# Substitutions in a minibinder against Entomobacter blattae dUTP diphosphatase

The target is dUTP diphosphatase from Entomobacter blattae, and the binder is a 65-residue, three-helix miniprotein. All structures and effects described here come from computational prediction and assessment of the interface, not from measurement.

Target sequence: MKLTQEHAGGYSMKLKIQTLPHYDLRTWGLPSYGSDGAAGFDLRAAFDIKKQYLHVSDPDLMSVLYGNDKRQSKALLKDAYLNIFADCTTVFGSGICIEVPTGYELQIRSRSGKGINDGLIITHGVGTIDSDYRGEIMIAIRNISNKTRNIFYGEKIAQAILAPIYRAEWEQTTTLTETQRGQNGFGSTGI

Starting design: SKLKEELRKFIKKNFGEDFDEKVFDKEYDEFEEEARKSVQKNLSKEELFEWGALYLIVSFEEKLQ

Structure prediction before any mutation:
């Protein structure tokens, strides 16, 4: 695989990406890094209106739906949101599929603002997108706060880091080399 | 059903000459199946109408493109 350019945050690689119909490519463009030094690119909540009821925060939009005005369906999504109830998990579509190269994974991680300020974390810690997965990248968010939280259409709710992986090949043995740490773990000082 | 007829009336008003009865019946049946499968089990009649309306608007726009 060929590196395409070098910049302050590291090397880049070209990956194939597919956007699904519920991804607002015209408004959002392709996923982007927040800065030259960002480790991951941002993932947005891309709701599929045909799969779920969406709350709409603008009451004038409902007036449009009841026959006051004709509008494009994607314009209606601009004010749509979903609840995440306290202590519940909600799964969001990202609207994208990515061809991850062999020898790599995408790590799905929380954004620090969502975690620290809102109590919204990735349900299983870090999501792993394997190199043979071709489906929509799904984002499972757990609300560990005591309040209902809202996620709006197009809101950046997670980030993804492209990371190399290595597979272990086992050599079974009855002995291991000695080290100063030895069999001591977890600080080893009397707990 | 009462929901279906309310939605038919609404979609006819929104699409006028572009309304197609066969498209409506098919897309409504698909909406009804999605609503039945949904993990959102306690939607009110109003919420179901709102979802159905948006679902059908999107479906008609796609079919007419």
């Amino acid at each position: 695989m060929k590196l395409t350019q070098e910049h302050a945050g590291g090397y880049s690689m070209k990956l194939k990406i597919q956007t699904l119909p519920h991804y607002d490519l015209r408004t959002w463009g392709l996923p982007s890094y927040g800065s030259d030094g960002a480790a991951g690119f941002d993932l947005r909540a891309a709701f599929d209106i045909k799969k779920q009821y969406l709350h709409v925060s603008d009451p004038d939009l409902m007036s449009v739906l009841y026959g006051n005005d004709k509008r494009q369906s994607k314009a209606l999504l601009k004010d749509a949101y979903l609840n995440i109830f306290a202590d519940c998990t909600t799964v969001f579509g990202s609207g994208i599929c990515i061809e991850v190269p062999t020898g790599y994974e995408l790590q799905i991680r929380s954004r620090s603002g969502k975690g620290i300020n809102d109590g919204l974390i990735i349900t299983h810690g870090v999501g792993t997108i394997d190199s043979d997965y071709r489906g929509e990248i799904m984002i499972a968010i757990r609300n560990i706060s005591n309040k209902t939280r809202n996620i709006f259409y197009g809101e950046k709710i997670a980030q993804a880091i492209l990371a190399p992986i290595y597979r272990a090949e086992w050599e079974q043995t009855t002995t291991l080399t000695e080290t100063q740490r030895g069999q001591n773990g977890f600080g080893s000082t009397g707990i | 059903s009462k929901l279906k007829e309310e939605l038919r009336k609404f979609i006819k008003k929104n699409f006028g000459e572009d309304f197609d009865e066969k498209v409506f019946d098919k897309e409504y049946d698909e909406f009804e199946e999605e609503a039945r499968k949904s993990v959102q089990k306690n939607l009110s009649k109003e919420e179901l109408f709102e979802w159905g309306a948006l679902y059908l608007i999107v479906s008609f726009e796609e079919k007419l493109q």

Binder helix 3 makes most of the contacts. Its Trp51 lies along target Lys51, Gln52 and Tyr53, while its Tyr55, Ser59 and Glu62 gather around target Lys50. Helix 1 meets target Leu65, Tyr66 and Lys70. Helix 2 supplies a salt bridge to target Lys51, and the loop after it rests on target Tyr53.

Each candidate adds substitutions to the reference, the best design so far, and is compared with it. Because substitutions arrive in groups, individual effects can only be inferred.

## Helix 1 and the target's Lys50–Tyr53 loop

Candidate 1 combines Asn14Tyr, Glu50Lys and Val58Ile. In the starting design, Asn14 makes a backbone hydrogen bond with target Lys70, Glu50 hydrogen-bonds to target Tyr53 and touches Met62, and Val58 meets target Ser73. The predicted consequence for complex formation is a loss. Tyr14 bonds to the target's Val64 backbone, Lys50 forms a salt bridge with target Asp58, and Ile58 adds contact with target Ile49. These may not repay the polar contacts given up, but the contacts leave the cause unclear.

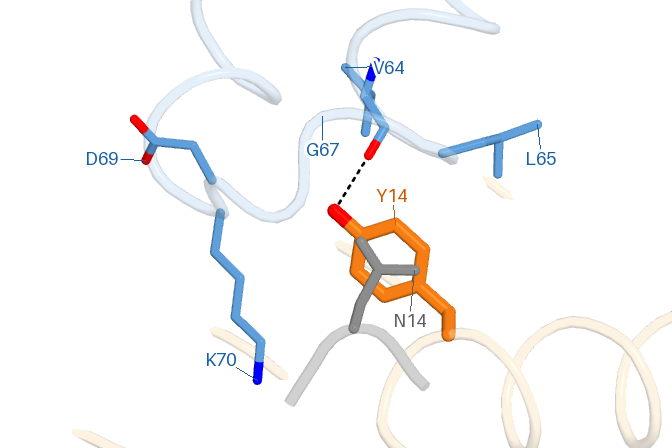
Asn14Tyr beside target Val64, Leu65 and Lys70, with the old side chain gray, the new one orange and target residues blue. Each close-up shows one of several predicted models, with close polar atoms joined by dashes; the discussion ignores those that don't recur across predictions.

Candidate 2 carries Glu27Trp and Tyr55Gly. Glu27 only grazes target Lys50, whereas Tyr55 rests against it. As long as this pair is included, the binder is predicted to fall far short of the reference. No reliable bound arrangement emerges. Glycine removes the ring beside the lysine and tends to destabilize helices, either of which could contribute.

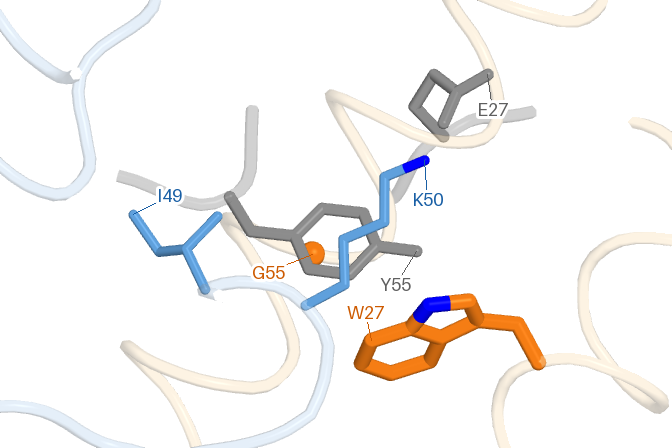
Tyr55Gly and Glu27Trp near target Ile49 and Lys50.

Candidate 3 introduces Phe10Lys and Gln40Glu. Phe10 lies on target Leu65 and Tyr66; Gln40 touches target Gln52 and Tyr53 and bonds to the latter's backbone. Placed in the reference, they shift predicted binding unfavorably. The binder's position becomes uncertain. Plausibly, lysine suits the nonpolar patch poorly, and glutamate lacks the amide's ability to donate a hydrogen bond.

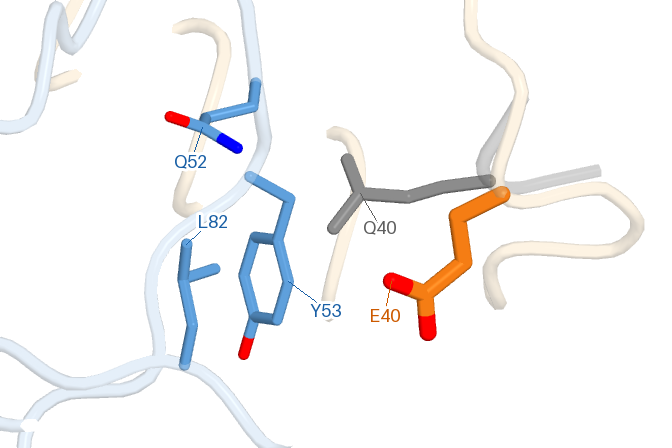
Gln40Glu near target Gln52, Tyr53 and Leu82, with the variant overlaid on the earlier design's pose.

Candidate 4 has Glu34Gln, Glu46Val and Trp51Met. Glu34 pairs with target Lys51, and Glu46 has no lasting partner. Trp51 bonds to the target's Ile49 backbone and covers its Lys51 through Tyr53. The resulting binder is predicted to grip much less firmly than the reference. It cannot be placed with confidence. Glutamine cannot form the salt bridge, and methionine lacks tryptophan's broad ring and NH donor, so two anchors may weaken together.

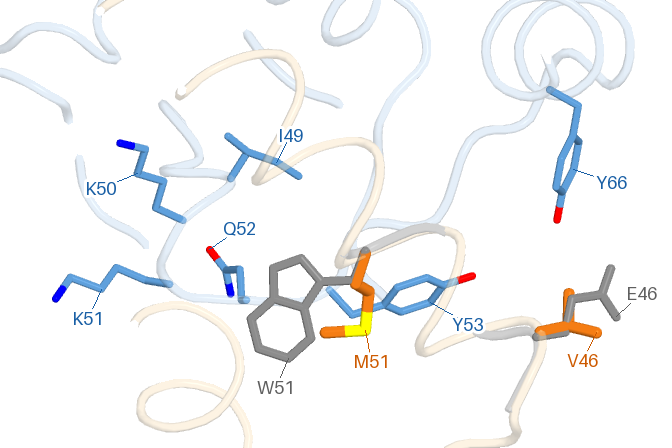
Trp51Met and Glu46Val with target Ile49 through Tyr53 and Tyr66, the variant overlaid on the earlier design's pose.

## Around target Tyr53 and Tyr66

Candidate 5 pairs Asn14Thr with Glu47Phe. Asn14 has its backbone bond to target Lys70, and Glu47 leans on target Tyr53. Predicted binding worsens sharply. The model settles on no dependable placement, so contacts offer no explanation. Threonine's branched side chain may fit helix 1 poorly, or phenylalanine may crowd the tyrosine.

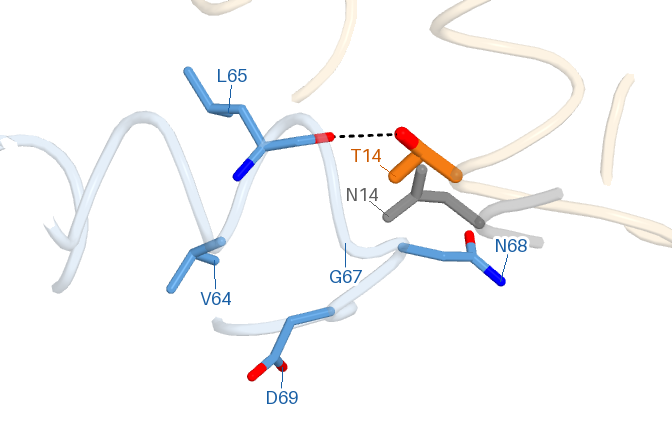
Asn14Thr near target Val64, Leu65 and Gly67 through Asp69.

Candidate 6 brings Phe49Leu, Glu50Trp and Glu61Lys. Phe49 touches target Tyr66, Glu50 meets target Tyr53 and Met62, and Glu61 bonds to target Ser73, including its backbone. Should the binder carry these, its affinity is expected to fall. How it would sit is unresolved. Lysine cannot accept hydrogen bonds as glutamate does, and tryptophan may be too bulky for position 50.

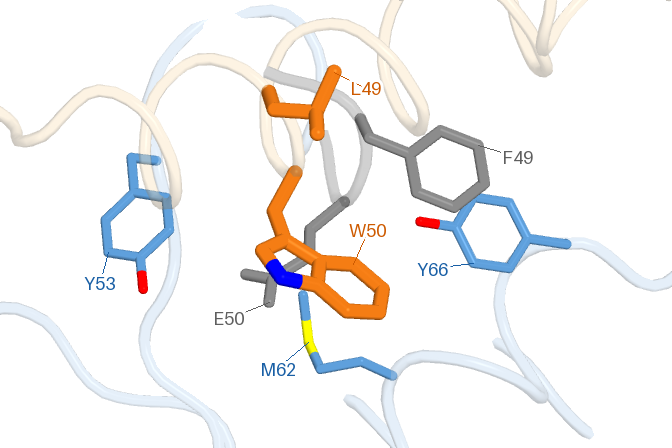
Glu50Trp and Phe49Leu near target Tyr53, Met62 and Tyr66.

Candidate 7 contains Leu43Val, Glu46Ala and Ile57Asp. Leu43 rests on target Tyr53, Glu46 lacks a steady contact, and Ile57 brushes target Leu65 and Arg71. The computed consequence for complex formation is a large loss. No trustworthy pose results. Aspartate puts a charge near the target's leucine, and the shorter valine may not reach its tyrosine.

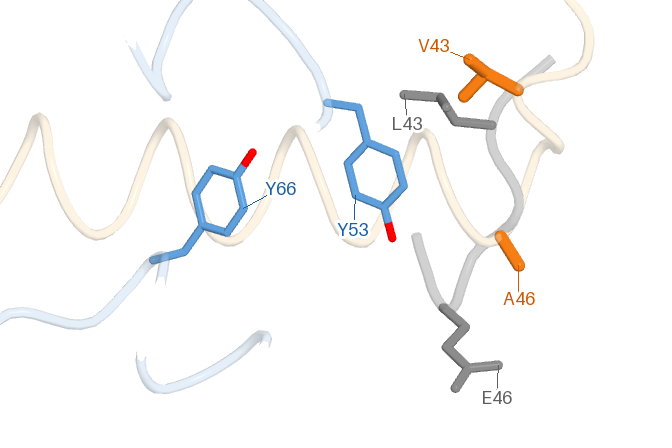
Leu43Val and Glu46Ala near target Tyr53 and Tyr66.

Candidate 8 makes Gln40Ala, Glu50Leu and Ser59Ala. Gln40 and Glu50 both hydrogen-bond to target Tyr53, and Ser59 to target Lys50. With these included, the binder is predicted to underperform the reference. Its bound orientation is uncertain. None of the new side chains can hydrogen-bond, which may leave the target's loop loosely held.

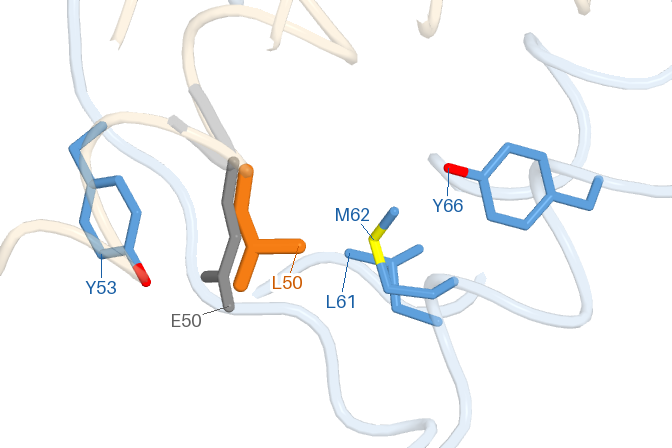
Glu50Leu among target Tyr53, Leu61, Met62 and Tyr66.

## Polar contacts near target Lys50, Val64 and Ser73

Candidate 9 carries Glu27Leu and Tyr55Asn, replacing the glutamate that skims target Lys50 and the tyrosine that lies against it. Added to the reference, they move modelled binding in an unfavorable direction. Leu27 finds no steady partner. Asn55 still touches target Lys50 and bonds to its backbone, but binder Glu34 loses its salt bridge and Ser59 its hydrogen bond. As with Tyr55Gly, the missing ring may have helped organize this region.

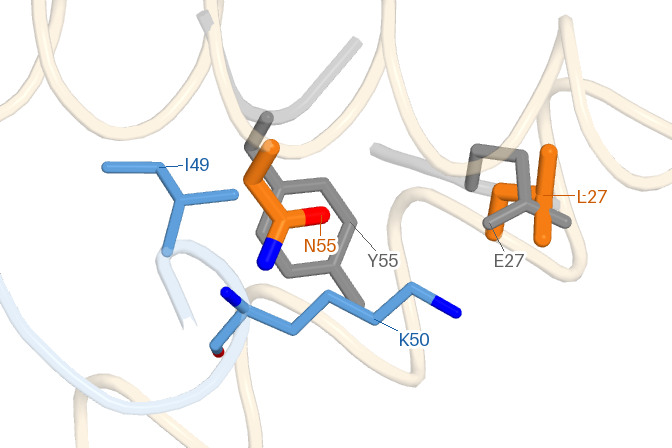
Tyr55Asn and Glu27Leu near target Ile49 and Lys50.

Candidate 10 combines Lys9Glu, Asn14Arg and Glu47Gln. Lys9 has no steady target contact, Asn14 bonds through backbone to target Lys70, and Glu47 touches target Tyr53. The resulting binder is predicted to grip far more firmly, and it becomes the reference. Glu9 remains unengaged, Gln47 keeps the tyrosine contact, and Arg14 bonds to the target's Val64 backbone. Binder Leu54 trades target Ile49 for Leu61, and binder Glu50 leaves target Met62. Arginine's long, charged donor may suit the target's backbone carbonyls, although Tyr14 also reaches Val64 in a weaker candidate, so that bond alone is not the explanation.

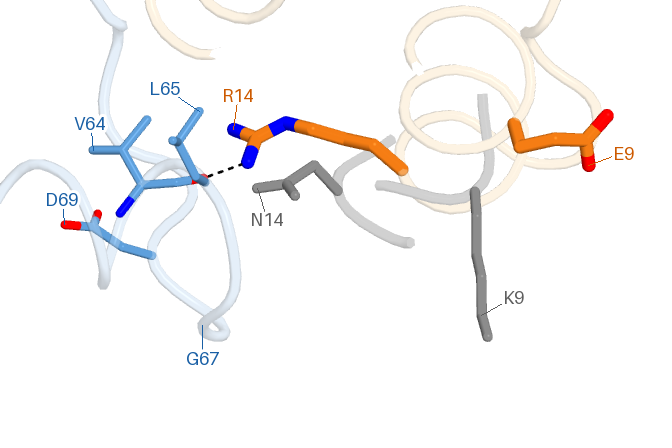
Asn14Arg and Lys9Glu with target Val64, Leu65, Gly67 and Asp69.

Candidate 11 introduces Glu61Asp and Glu62Arg. Glu61 bonds to both the side chain and backbone of target Ser73, and Glu62 forms a salt bridge with target Lys50. Computed binding worsens greatly. The shorter Asp61 keeps only the side-chain bond, while Arg62 puts positive charge beside the lysine. Turning attraction into repulsion probably costs more than the contacts that binder Trp51 and Leu54 gain with target Ile49.

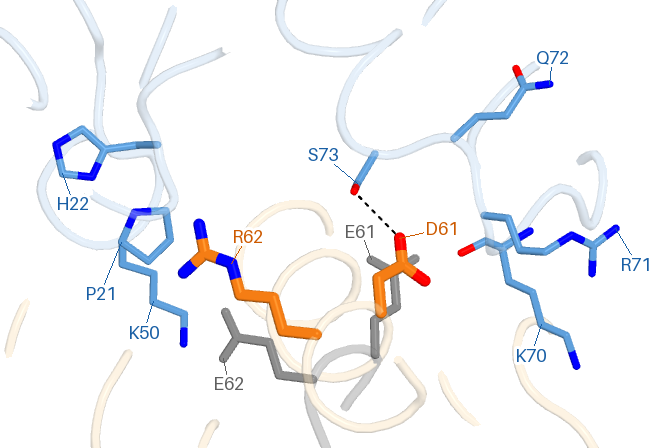
Glu61Asp and Glu62Arg near target Lys50 and Lys70 through Ser73.

## The nonpolar face and its edges

Candidate 12 has Phe10Tyr, Ala53Asn and Ile57Gln. Phe10 lies on target Leu65 and Tyr66, Ala53 and Ile57 lightly touch that same leucine, and Ile57 also skims target Ser73. Should the binder carry all three, its predicted affinity drops steeply. No convincing placement remains. Each substitution brings a polar group toward target Leu65, where shedding water is likely costly.

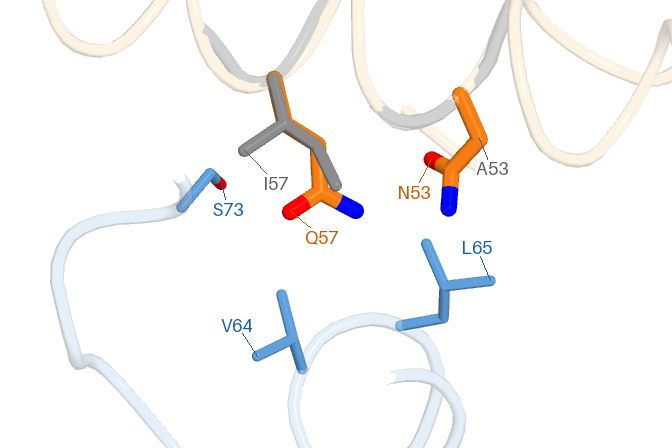
Ile57Gln and Ala53Asn near target Val64, Leu65 and Ser73, with the variant overlaid on the earlier design's pose.

Candidate 13 makes Leu3Met, Val58Ala and Lys63Tyr. Only Val58 steadily touches the target, at Ile49 and Lys50. The predicted consequence for complex formation is a gain, and all three enter the reference. Met3 and Tyr63 stay unengaged, and Ala58 just grazes target Lys50 and Ser73. Binder Arg14 switches from the target's Val64 backbone to those of Asp69 and Lys70, while binder Phe10 shifts from target Tyr66 to Val64. A smaller residue at 58 may let the binder settle differently, consistent with the loss accompanying Val58Ile.

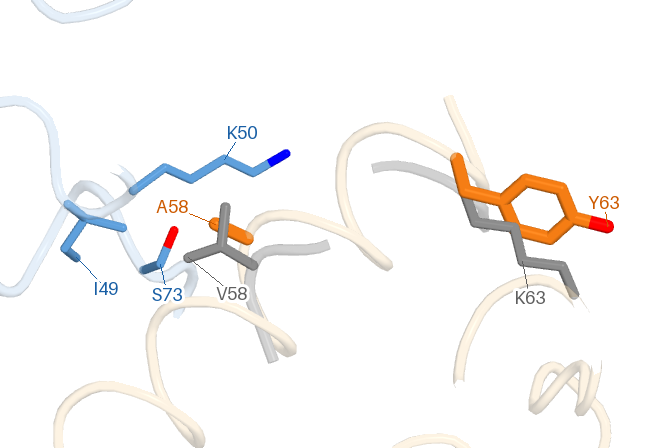
Val58Ala and Lys63Tyr with target Ile49, Lys50 and Ser73.

Candidate 14 contains Glu34Gly, Gln40Ala and Leu54Ile. Glu34 pairs with target Lys51, Gln40 holds target Gln52 and Tyr53, and Leu54 lightly touches target Ile49, Val56, Leu61 and Leu76. With these included, the binder is expected to trail the reference by a wide margin. Ile54 sits more snugly against target Ile49, Leu61 and Leu76, but Gly34 and Ala40 lose their partners. The forfeited salt bridge and backbone bond likely outweigh that packing, matching earlier losses involving both positions.

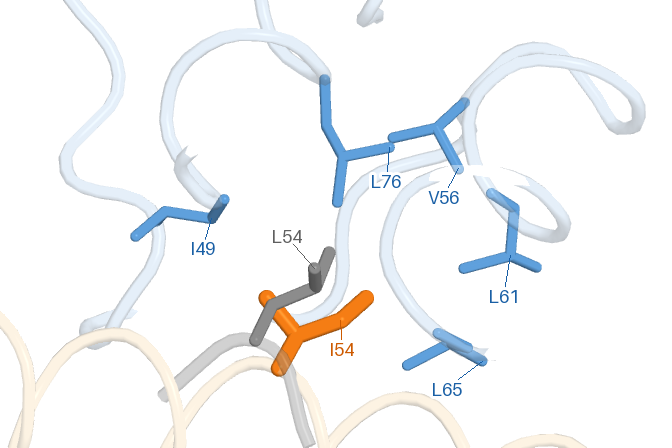
Leu54Ile among target Ile49, Val56, Leu61, Leu65 and Leu76.

Candidate 15 pairs Ala35His with Val39Phe, at positions without steady target contact. Placed in the reference, they leave predicted binding about where it was, and neither is kept. His35 remains unengaged, Phe39 reaches target Thr90, and binder Arg14 returns to target Val64 from Asp69 and Lys70. The added peripheral contact apparently offers little.

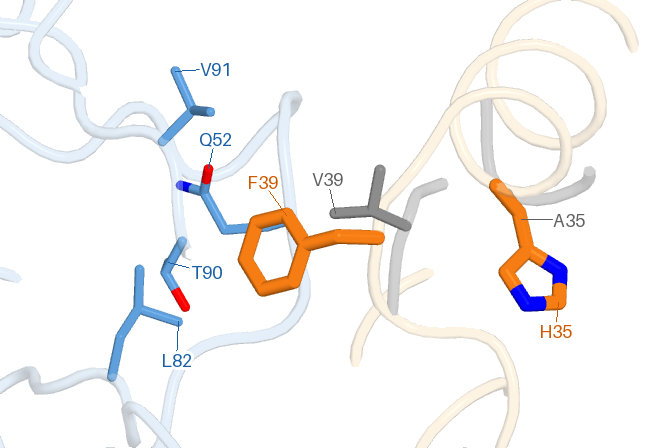
Val39Phe and Ala35His near target Gln52, Leu82, Thr90 and Val91.

Candidate 16 carries Phe10Leu and Glu32Ile. Phe10 now lies on target Val64 and Leu65, while Glu32 has no steady contact. The pair yields a binder predicted to grip more firmly, which becomes the reference. Leu10 keeps target Leu65, and Ile32 stays unengaged. Binder Ala53 now meets target Leu65, Leu54 meets target Leu76, and Arg14 adds the target's Val64 backbone, although Glu50 loses its bond to target Tyr53. Unlike lysine or tyrosine, leucine is wholly nonpolar, and its smaller size may let neighbors approach.

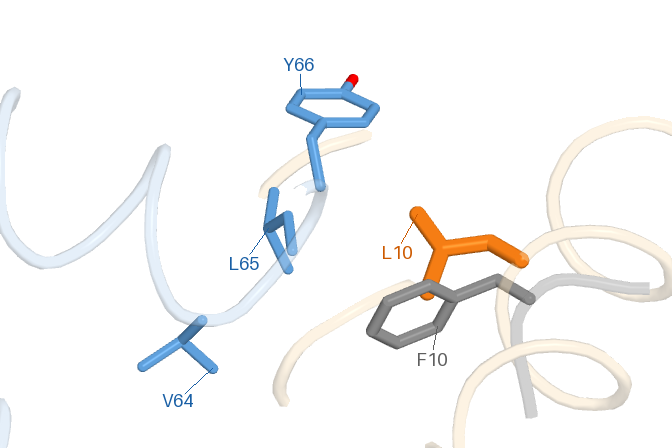
Phe10Leu beside target Val64, Leu65 and Tyr66.

Candidate 17 combines Arg14Trp, Glu50Ile and Tyr55Trp. Arg14 bonds to the target backbone at Val64 and Asp69 through Arg71, Glu50 touches target Leu61, and Tyr55 rests on target Lys50. Predicted binding worsens substantially. Trp14 spreads over the target but retains only the backbone bond with Lys70. Ile50 adds target Met62 and Trp55 stays on target Lys50, while binder Glu34 and Trp51 both release target Lys51. Extra nonpolar contact seems a poor replacement for the lost polar anchors.

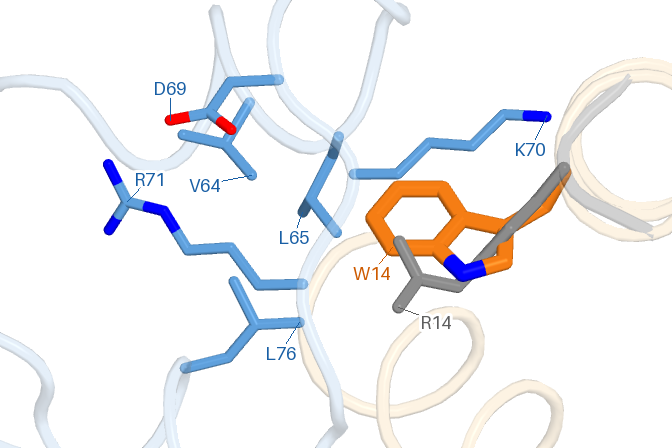
Arg14Trp near target Val64, Leu65, Asp69 through Arg71 and Leu76, with the old binder overlaid on the new pose.

## The resulting design

Candidate 16 is the best overall, carrying Leu3Met, Lys9Glu, Phe10Leu, Asn14Arg, Glu32Ile, Glu47Gln, Val58Ala and Lys63Tyr. It is predicted to bind far better than the start, with a confidently modelled interface.

Final design: SKMKEELRELIKKRFGEDFDEKVFDKEYDEFIEEARKSVQKNLSKEQLFEWGALYLIASFEEYLQ

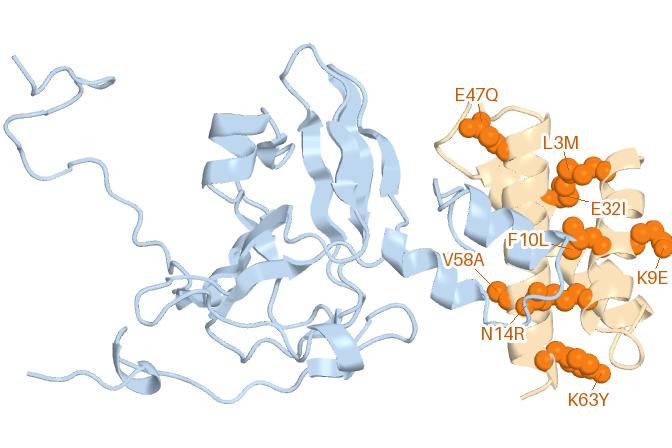
The final complex, with the target pale blue, the binder pale orange and side chains differing from the start as orange spheres.

## What the target wants

The predictions favor a nonpolar center held by polar anchors, though no substitution is tested alone. Around target Leu61, Leu65 and Leu76, they favor modest nonpolar side chains: binder Leu10, Ala53, Leu54 and Ile57, with a small Ala58 nearby. At binder position 14, they favor arginine, reaching the target backbone at Val64, Asp69 and Arg71.

Target Lys50 and Lys51 are best met by binder Glu62 and Glu34, supported by Tyr55, Ser59 and Trp51. Binder Gln40, Leu43 and Gln47 surround target Tyr53, and Glu61 has the reach to hold target Ser73. Glutamate remains preferred at binder position 50, for reasons the contacts leave unclear.

The predictions disfavor polar groups facing target Leu65, positive charge beside target Lys50, and exchanging hydrogen bonds or salt bridges for extra nonpolar bulk.